The surface this binder covers on pyridoxamine 5'-phosphate oxidase from Amycolatopsis is a patch of beta strands bordered by loops, with hydrophobic, polar and charged side chains lying close together. The binder is a 72-residue minibinder that lays two helices across the patch.

Target sequence: MGGSRAESLSHGECLRLLGRAGVGRVVYTKHAMPAIDLVAYTMREGAVIIRSPGDSELPAAVRNAVVAFQADRLSADLADGWTVSVVGHATEISDRTEVTELAALPELSAPPPWATSGADRFLKITVKLASGTRMGDGR

Starting binder sequence: MKTIEELREERDRATLRQLRAQKDFTDAVYAAYEEGYTPESLRKVEEAKRELIRRYFEKVEAEVALREAEAQ

A model of the two together, with the target as the first chain:
């Protein structure tokens, strides 16, 4: 079975693979300059839900903005795994009940936290475009 | 004038470089956490972040160039 070095992924496969990882990167614009932050995330109802550190400028910078989000699961030699990129609109989740529920989710609390002050905030990225690449067997 | 195949190869190379930069950035952040956020570890995080941003936009440029060539 001789596949190419990398295979393009469909929209649906991208969303499914995003459900398998819990750490990703938000790419956005802050003060007219590019920025990238590493964040914990989960997928809910086809949207990316991310945890933003309490002292981060991320929620304000992306309020009602289009952002990119990337997640992956790659072997150390990069020969096996997948990467997915999403473009979509970011909004903040402000409902207190929903925030409390999200704060308790293991997948949003499991990665080592980046040292921050203040209560964490949660963002929702509504997926507009998804693309991705699979290498090897793509687990 | 580059061929479609040459543009695909460039897209694939840019993708690989960007993936390596992603891994390096994530590793640097975890290393800084383990090291207690020393000035040296934080400098390594910033270097990895700058490299990732550069490779991300190089990948975007390669993807656009290929898409435009395929569309004529």
């Amino acid at each position: 079975m001789g596949g190419s070095r990398a295979e393009s992924l469909s929209h649906g496969e991208c969303l499914r693979l995003l459900g398998r990882a819990g750490v990703g990167r938000v790419v956005y614009t802050k003060h007219a300059m590019p920025a990238i932050d590493l964040v914990a995330y989960t997928m809910r109802e086809g949207a990316v839900i991310i945890r933003s550190p309490g002292d981060s400028e991320l929620p304000a910078a992306v309020r009602n903005a289009v952002v990119a989000f990337q997640a992956d699961r790659l072997s150390a030699d990069l020969a096996d795994g997948w990467t997915v990129s999403v473009v979509g609109h970011a909004t903040e989740i402000s409902d207190r009940t929903e925030v409390t529920e999200l704060a308790a989710l293991p997948e949003l609390s499991a990665p080592p936290p980046w040292a921050t002050s203040g209560a964490d905030r949660f963002l929702k990225i509504t997926v507009k475009l998804a693309s991705g690449t699979r290498m090897g067997d793509g687990r | 004038m580059k061929t479609i195949e040459e543009l695909r190869e460039e897209r694939d190379r840019a993708t690989l470089r960007q993936l390596r930069a992603q891994k390096d950035f994530t590793d640097a952040v975890y290393a800084a956490y383990e090291e207690g956020y020393t000035p040296e570890s934080l400098r390594k995080v910033e270097e990895a972040k700058r490299e990732l941003i550069r490779r991300y936009f190089e990948k975007v440029e390669a993807e656009v160039a290929l898409r435009e060539a395929e569309a004529q």

All structures and outcomes here are computed, not measured. Each variant is made from the best design so far, called the reference, and compared with it. Substitutions are always in the binder.

The Leu52Lys variant's predicted affinity for the target decreases. Leu52, on helix 2, rests against target Ile36, whereas the lysine variant cannot be placed reliably. A charge beside that hydrophobic strand residue is probably costly, and leucine stays.

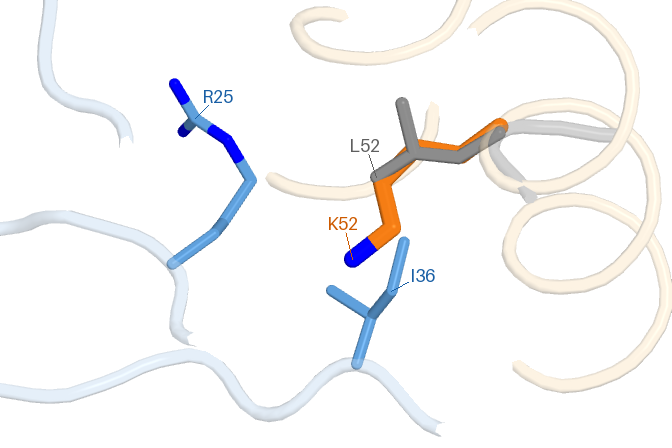
Leu52Lys laid onto the reference pose, with the old side chain gray, the new one orange and target Arg25 and Ile36 blue. Each close-up shows one of several predicted models, with close polar atoms joined by dashes; the description keeps to bonds found in a majority of the models.

For Tyr56Lys, the affinity prediction points down. The tyrosine on helix 2 lies against target Val27 and Gln70, and with lysine there is no dependable binding arrangement. A broad ring plausibly covers these strands better than a flexible, charged chain, and the reference is unchanged.

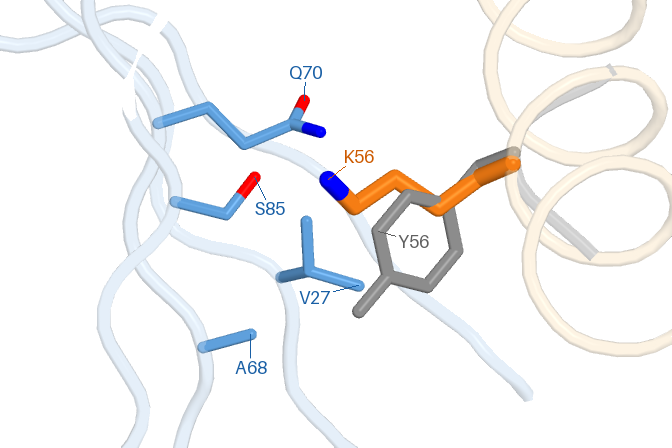
Tyr56Lys laid onto the reference pose, near target Val27, Ala68, Gln70 and Ser85.

Leu52Gln pushes predicted binding upward and becomes the reference. Glutamine keeps leucine's contact with target Ile36 and adds a hydrogen bond to target Gln70. Taken with the lysine result, this suggests that the site welcomes a neutral polar group that can find a partner.

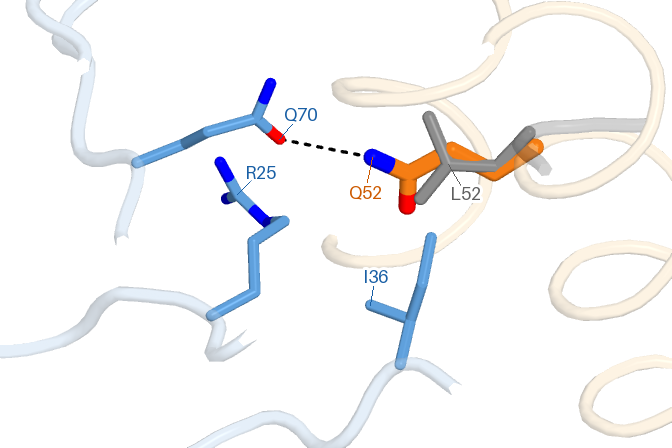
Leu52Gln beside target Arg25, Ile36 and Gln70.

With Gln22Asn, modelled affinity increases, and the substitution is carried forward. Gln22, on helix 1, touches target Arg25 and hydrogen-bonds to target Asp72. Asparagine, one methylene shorter, keeps the Arg25 contact and trades the Asp72 bond for a backbone hydrogen bond with Arg25. The shorter amide seems to fit better, even though binder Arg20 and Lys23 lose contacts around target Ser75 and Ala76.

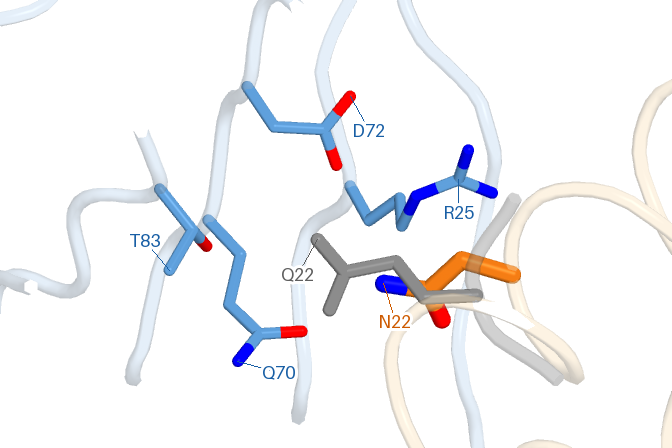
Gln22Asn among target Arg25, Gln70, Asp72 and Thr83.

The affinity prediction for Lys23Arg is flat. Lys23, on helix 1, only grazes target Ala76 and Leu78, while arginine leans on target Leu74 and hydrogen-bonds to the Ser75 backbone. These contacts may merely repay the cost of ordering a long side chain, and lysine stays.

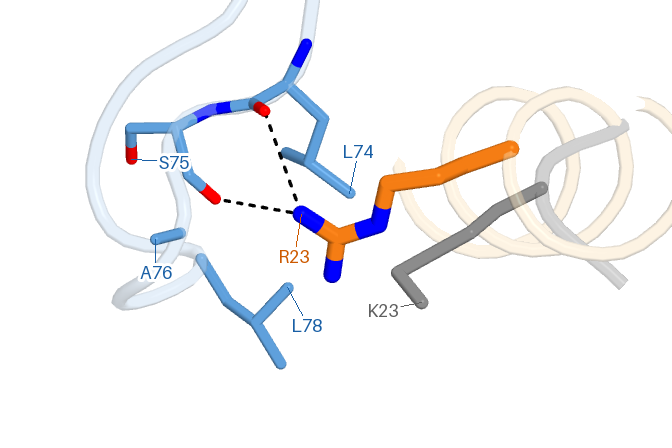
Lys23Arg near target Leu74, Ser75, Ala76 and Leu78.

Tyr37Met leaves expected binding basically where it is and is not kept. The tyrosine, in the binder's loop, brushes target Pro113 and Trp114, and methionine makes no lasting contact. There is apparently little to lose here.

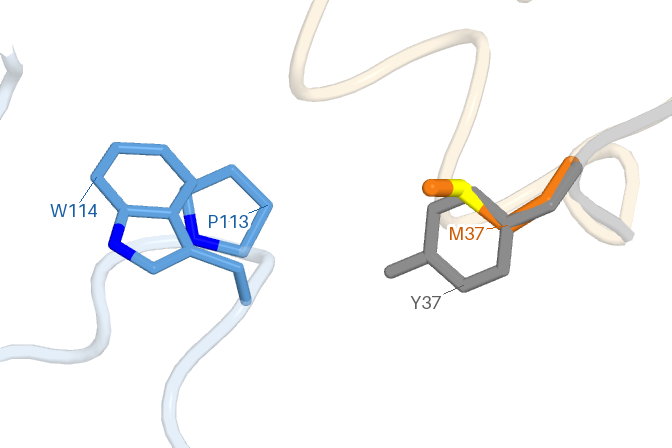
Tyr37Met near target Pro113 and Trp114.

The Asn22Asp variant's computed affinity falls, so asparagine stays. Aspartate forms a salt bridge with target Arg25 and a hydrogen bond to Gln70, but gives up the backbone bond and brings a negative charge close to target Asp72. That repulsion may outweigh the gains. Other contacts shift too, with binder Tyr56 leaving target Gln70, for example. A salt bridge has to be judged together with its neighbours.

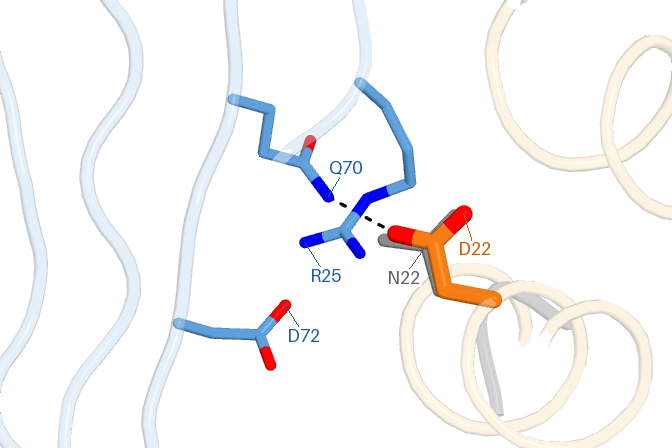
Asn22Asp among target Arg25, Gln70 and Asp72.

For Phe25Glu, the affinity prediction points up, giving a new reference. Binder Phe25, on helix 1, scarcely reaches target Leu38, whereas glutamate forms a salt bridge with target Arg25. Among other shifts, binder Tyr30 gains contact with target Pro111 and binder Gln52 loses a hydrogen bond to target Arg25. The likely benefit is that an underused ring gives way to a complementary charge, here with no sign of a nearby like charge.

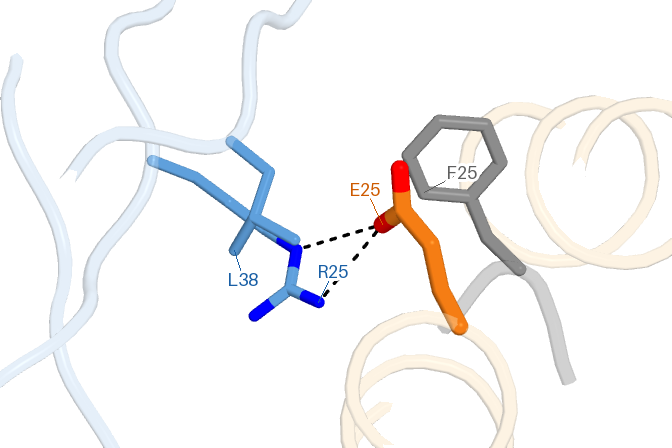
Phe25Glu beside target Arg25 and Leu38.

Asn22Leu pushes predicted binding sharply downward and is dropped. In the current reference, Asn22 nestles against target Arg25 and Asp72, with a backbone hydrogen bond to the first and now also a hydrogen bond to the second. The leucine variant has no trustworthy placement. Leucine is similar in size, so its lack of a polar group is the probable trouble.

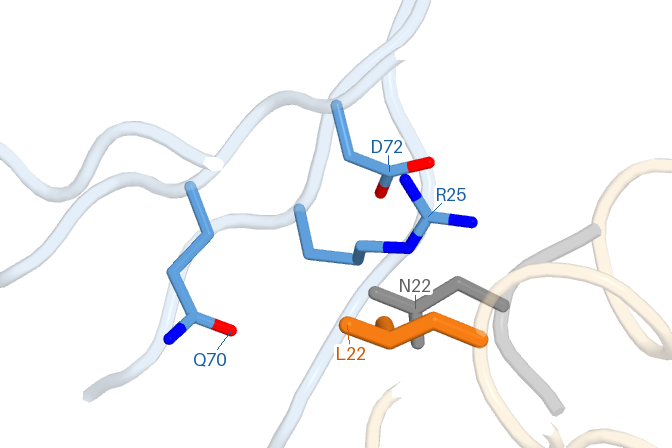
Asn22Leu with target Arg25, Gln70 and Asp72.

The Asn22Gln variant's predicted affinity decreases greatly, and the reference stands. Asparagine's bonds to target Arg25 and Asp72 give way to an uncertain complex. Glutamine does dock in the earlier designs that carry Phe25, so its extra length may be harder to accommodate once Glu25 also engages target Arg25. The cost of a substitution can depend on its background.

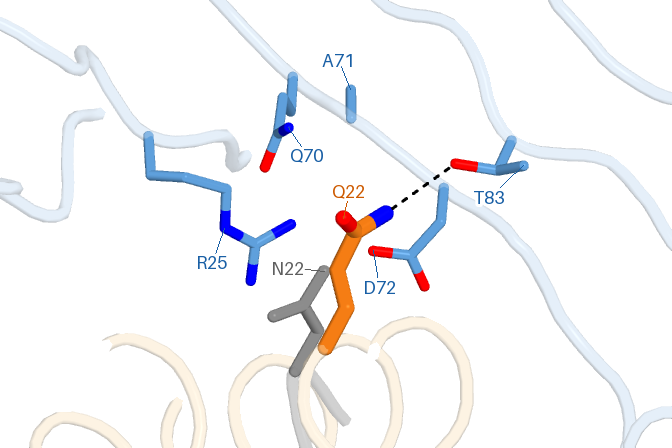
Asn22Gln with target Arg25, Gln70, Ala71, Asp72 and Thr83.

For Glu5Asn + Asn22Gln, the affinity prediction is far down, and neither is kept. Glu5, early in helix 1, only skims target Gly2, and the double variant again cannot be docked with confidence. Asn22Gln alone causes a large loss, so little can be learned about Glu5Asn.

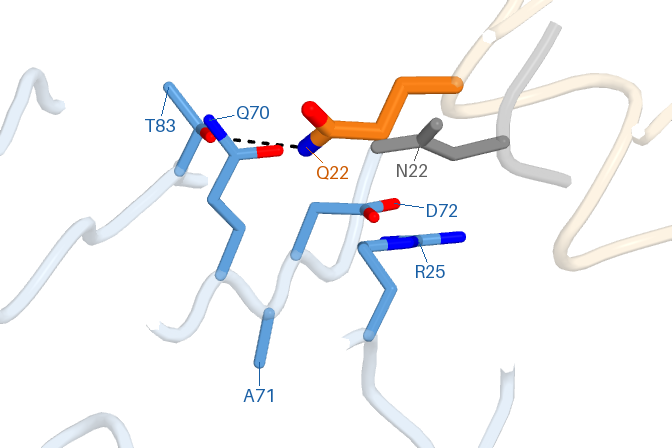
Asn22Gln in the double variant, with target Arg25, Gln70, Ala71, Asp72 and Thr83.

Tyr33Phe moves modelled binding neither way. Tyr33, on helix 1, sits against the target's loop residues Pro111 and Pro112, and phenylalanine retains the Pro112 contact. The hydroxyl appears dispensable, although the reference keeps tyrosine.

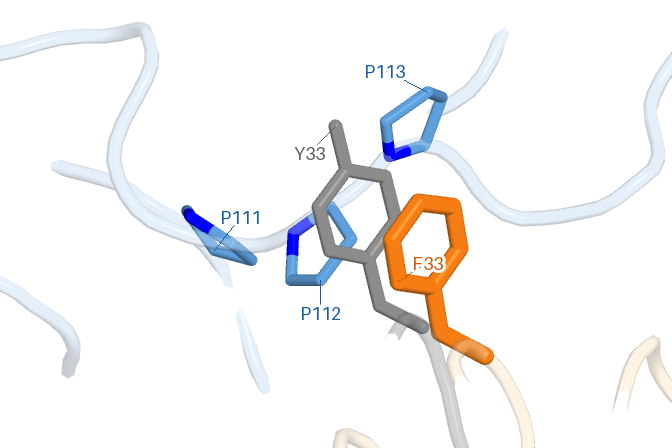
Tyr33Phe near target Pro111, Pro112 and Pro113.

With Asn22Trp, expected affinity falls steeply, and asparagine stays. Tryptophan preserves the backbone bond with target Arg25 and reaches target Ile36 and Gln70, but the Asp72 bond disappears. Binder Gln18 also loses its hydrogen bond to Gln70, and binder Thr15 and Leu16 leave target Met135. The bulky ring seems to make its contacts at its neighbours' expense.

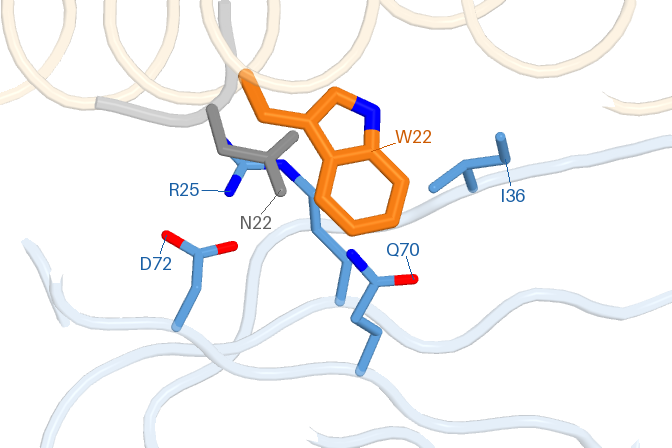
Asn22Trp among target Arg25, Ile36, Gln70 and Asp72.

The affinity prediction for Leu16Glu is level, so leucine remains. Leu16, on helix 1, contacts target Met135, while glutamate only brushes target Leu78. Binder Thr15 also leaves Met135, but binder Leu19 gains target Thr83, and binder Arg20 and Lys23 gain target Ala76. These shifts along the helix may cancel.

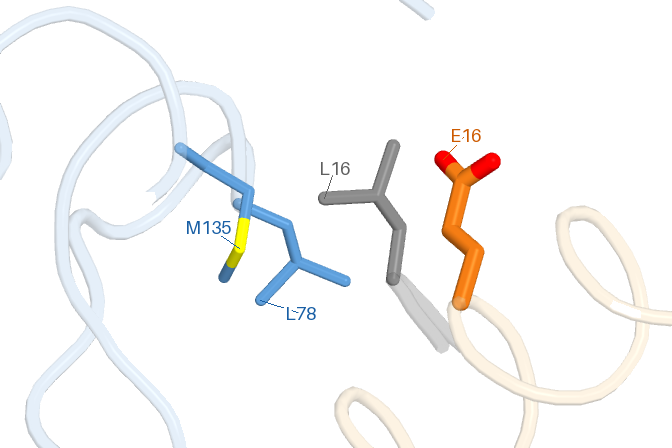
Leu16Glu near target Leu78 and Met135.

Leu19Lys + Gln52Ile drives predicted binding far downward and is discarded. Leu19, on helix 1, lies against target Asp72 and Leu74, and lysine keeps only Leu74. Isoleucine retains glutamine's contact with target Ile36 and adds Arg25. Meanwhile binder Asn22 loses its bond to Asp72, and binder Thr15 and Leu16 part from target Met135. Helix 1 may be poorly seated, but neither substitution can be blamed alone.

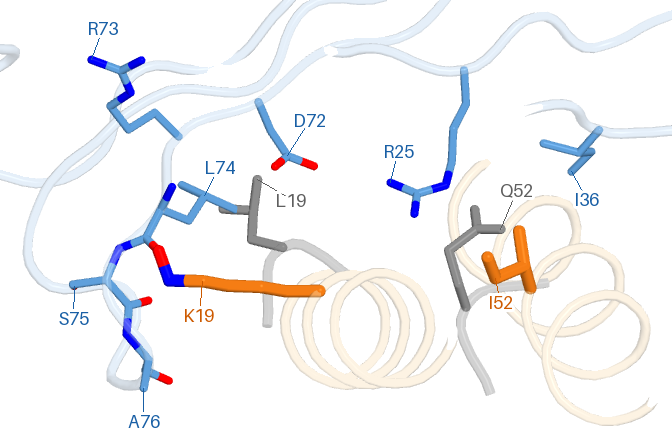
Leu19Lys + Gln52Ile with target Arg25, Ile36 and the stretch from Asp72 to Ala76.

The Gln18Ile variant's computed affinity drops greatly, and glutamine stays. Gln18, on helix 1, hydrogen-bonds to target Gln70, while isoleucine finds no steady partner. Again, binder Asn22 loses its bond to target Asp72, and binder Thr15 and Leu16 lose target Met135. The glutamine may therefore help position this whole stretch of helix.

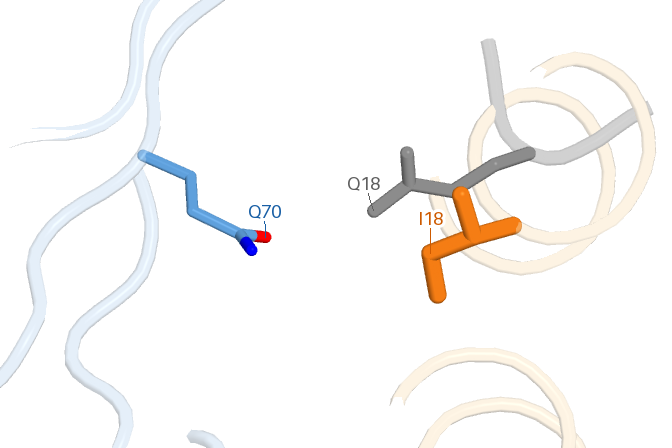
Gln18Ile beside target Gln70.

For Tyr37Gly + Val45Ala, the affinity prediction is up, and both enter the reference. Tyr37 lightly touches target Pro112 and Ala115, whereas glycine has no lasting target contact, and neither does position 45 on helix 2, before or after. Elsewhere, binder Ala32 and Leu42 now meet target Trp114, and binder Gln52 replaces Lys49 in bonding to the backbone of target Ile36. Smaller side chains may make room for Trp114, though the two contributions cannot be separated.

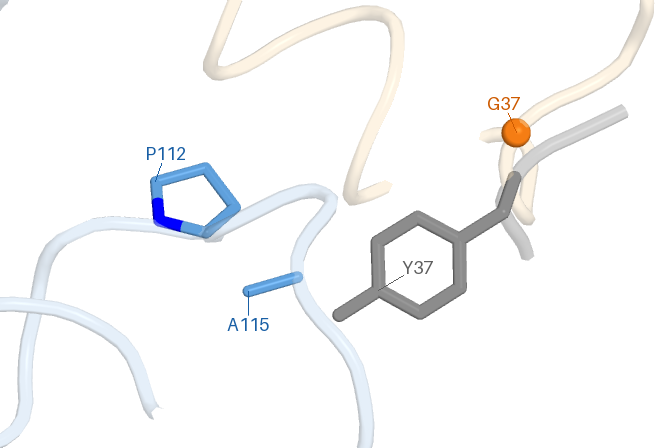
Tyr37Gly near target Pro112 and Ala115.

Lys23Arg + Gln52Leu basically leaves predicted binding unmoved and is not adopted. Lys23 rests on target Leu74 and Leu78, while arginine hydrogen-bonds to the target backbone from Leu74 to Ala76. Leucine contacts target Arg25 and Ile36 but lacks glutamine's bond to the Ile36 backbone. Binder Leu19 and Arg20 gain contacts as Glu5 and Asp12 lose theirs, which suggests an even trade.

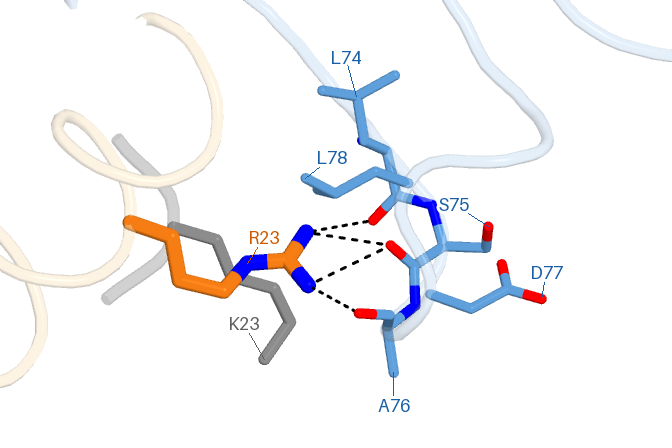
Lys23Arg beside the target stretch from Leu74 to Leu78.

The Glu25Trp variant's modelled affinity decreases sharply, so glutamate stays. Tryptophan spreads over target Arg25, Ile36, Asp37 and Leu38 but forfeits the salt bridge to Arg25, and binder Glu5 and Asp12 lose contacts too. As with phenylalanine, an aromatic ring seems a poor substitute for a matching charge here.

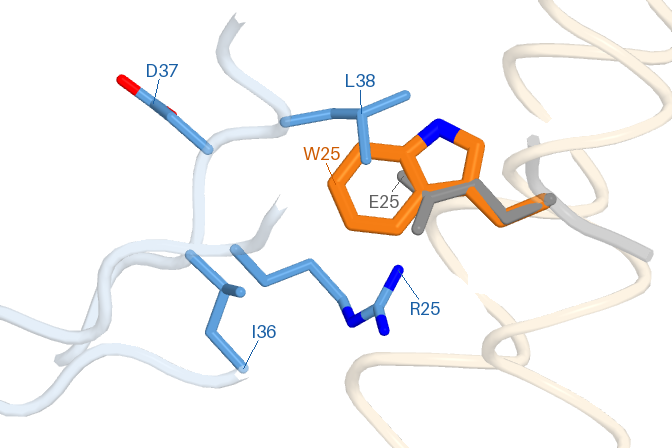
Glu25Trp among target Arg25, Ile36, Asp37 and Leu38.

The best design overall carries Gln22Asn + Phe25Glu + Tyr37Gly + Val45Ala + Leu52Gln. It is predicted to bind far better than the starting design, and its interface is modelled with confidence.

Final binder sequence: MKTIEELREERDRATLRQLRANKDETDAVYAAYEEGGTPESLRKAEEAKREQIRRYFEKVEAEVALREAEAQ

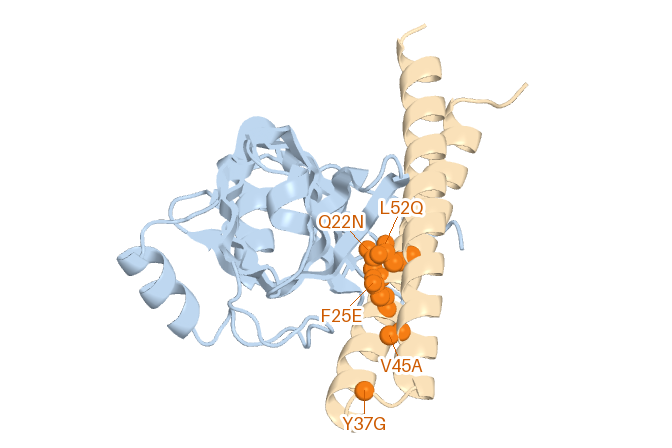
The whole final complex, with the target pale blue, the binder pale orange and the side chains that differ from the start as orange spheres.

The predictions favor a binder that matches the target's polar cluster of Arg25, Gln70 and Asp72. On helix 1, that means glutamine at 18 to bond with Gln70, the short neutral amide of asparagine at 22 to engage Arg25 and Asp72, and glutamate at 25 to pair with Arg25. On helix 2, they favor tyrosine at 56 over target Val27 and an uncharged residue at 52 against target Ile36. Glutamine outdoes leucine there as a single substitution, although leucine holds level in a later design when paired with Arg23.

Around this centre, the favored design sets binder Leu19 against target Leu74 and binder Ala32, Tyr33 and Leu42 against target Trp114, with small residues at 37 and 45 helping as a pair. Positions 16, 23 and 33 tolerate the substitutions tried. The predictions argue against lysine at 52 or 56, isoleucine at 18, aromatic rings at 25, and longer, hydrophobic or acidic residues at 22, even where the new side chain touches more of the target.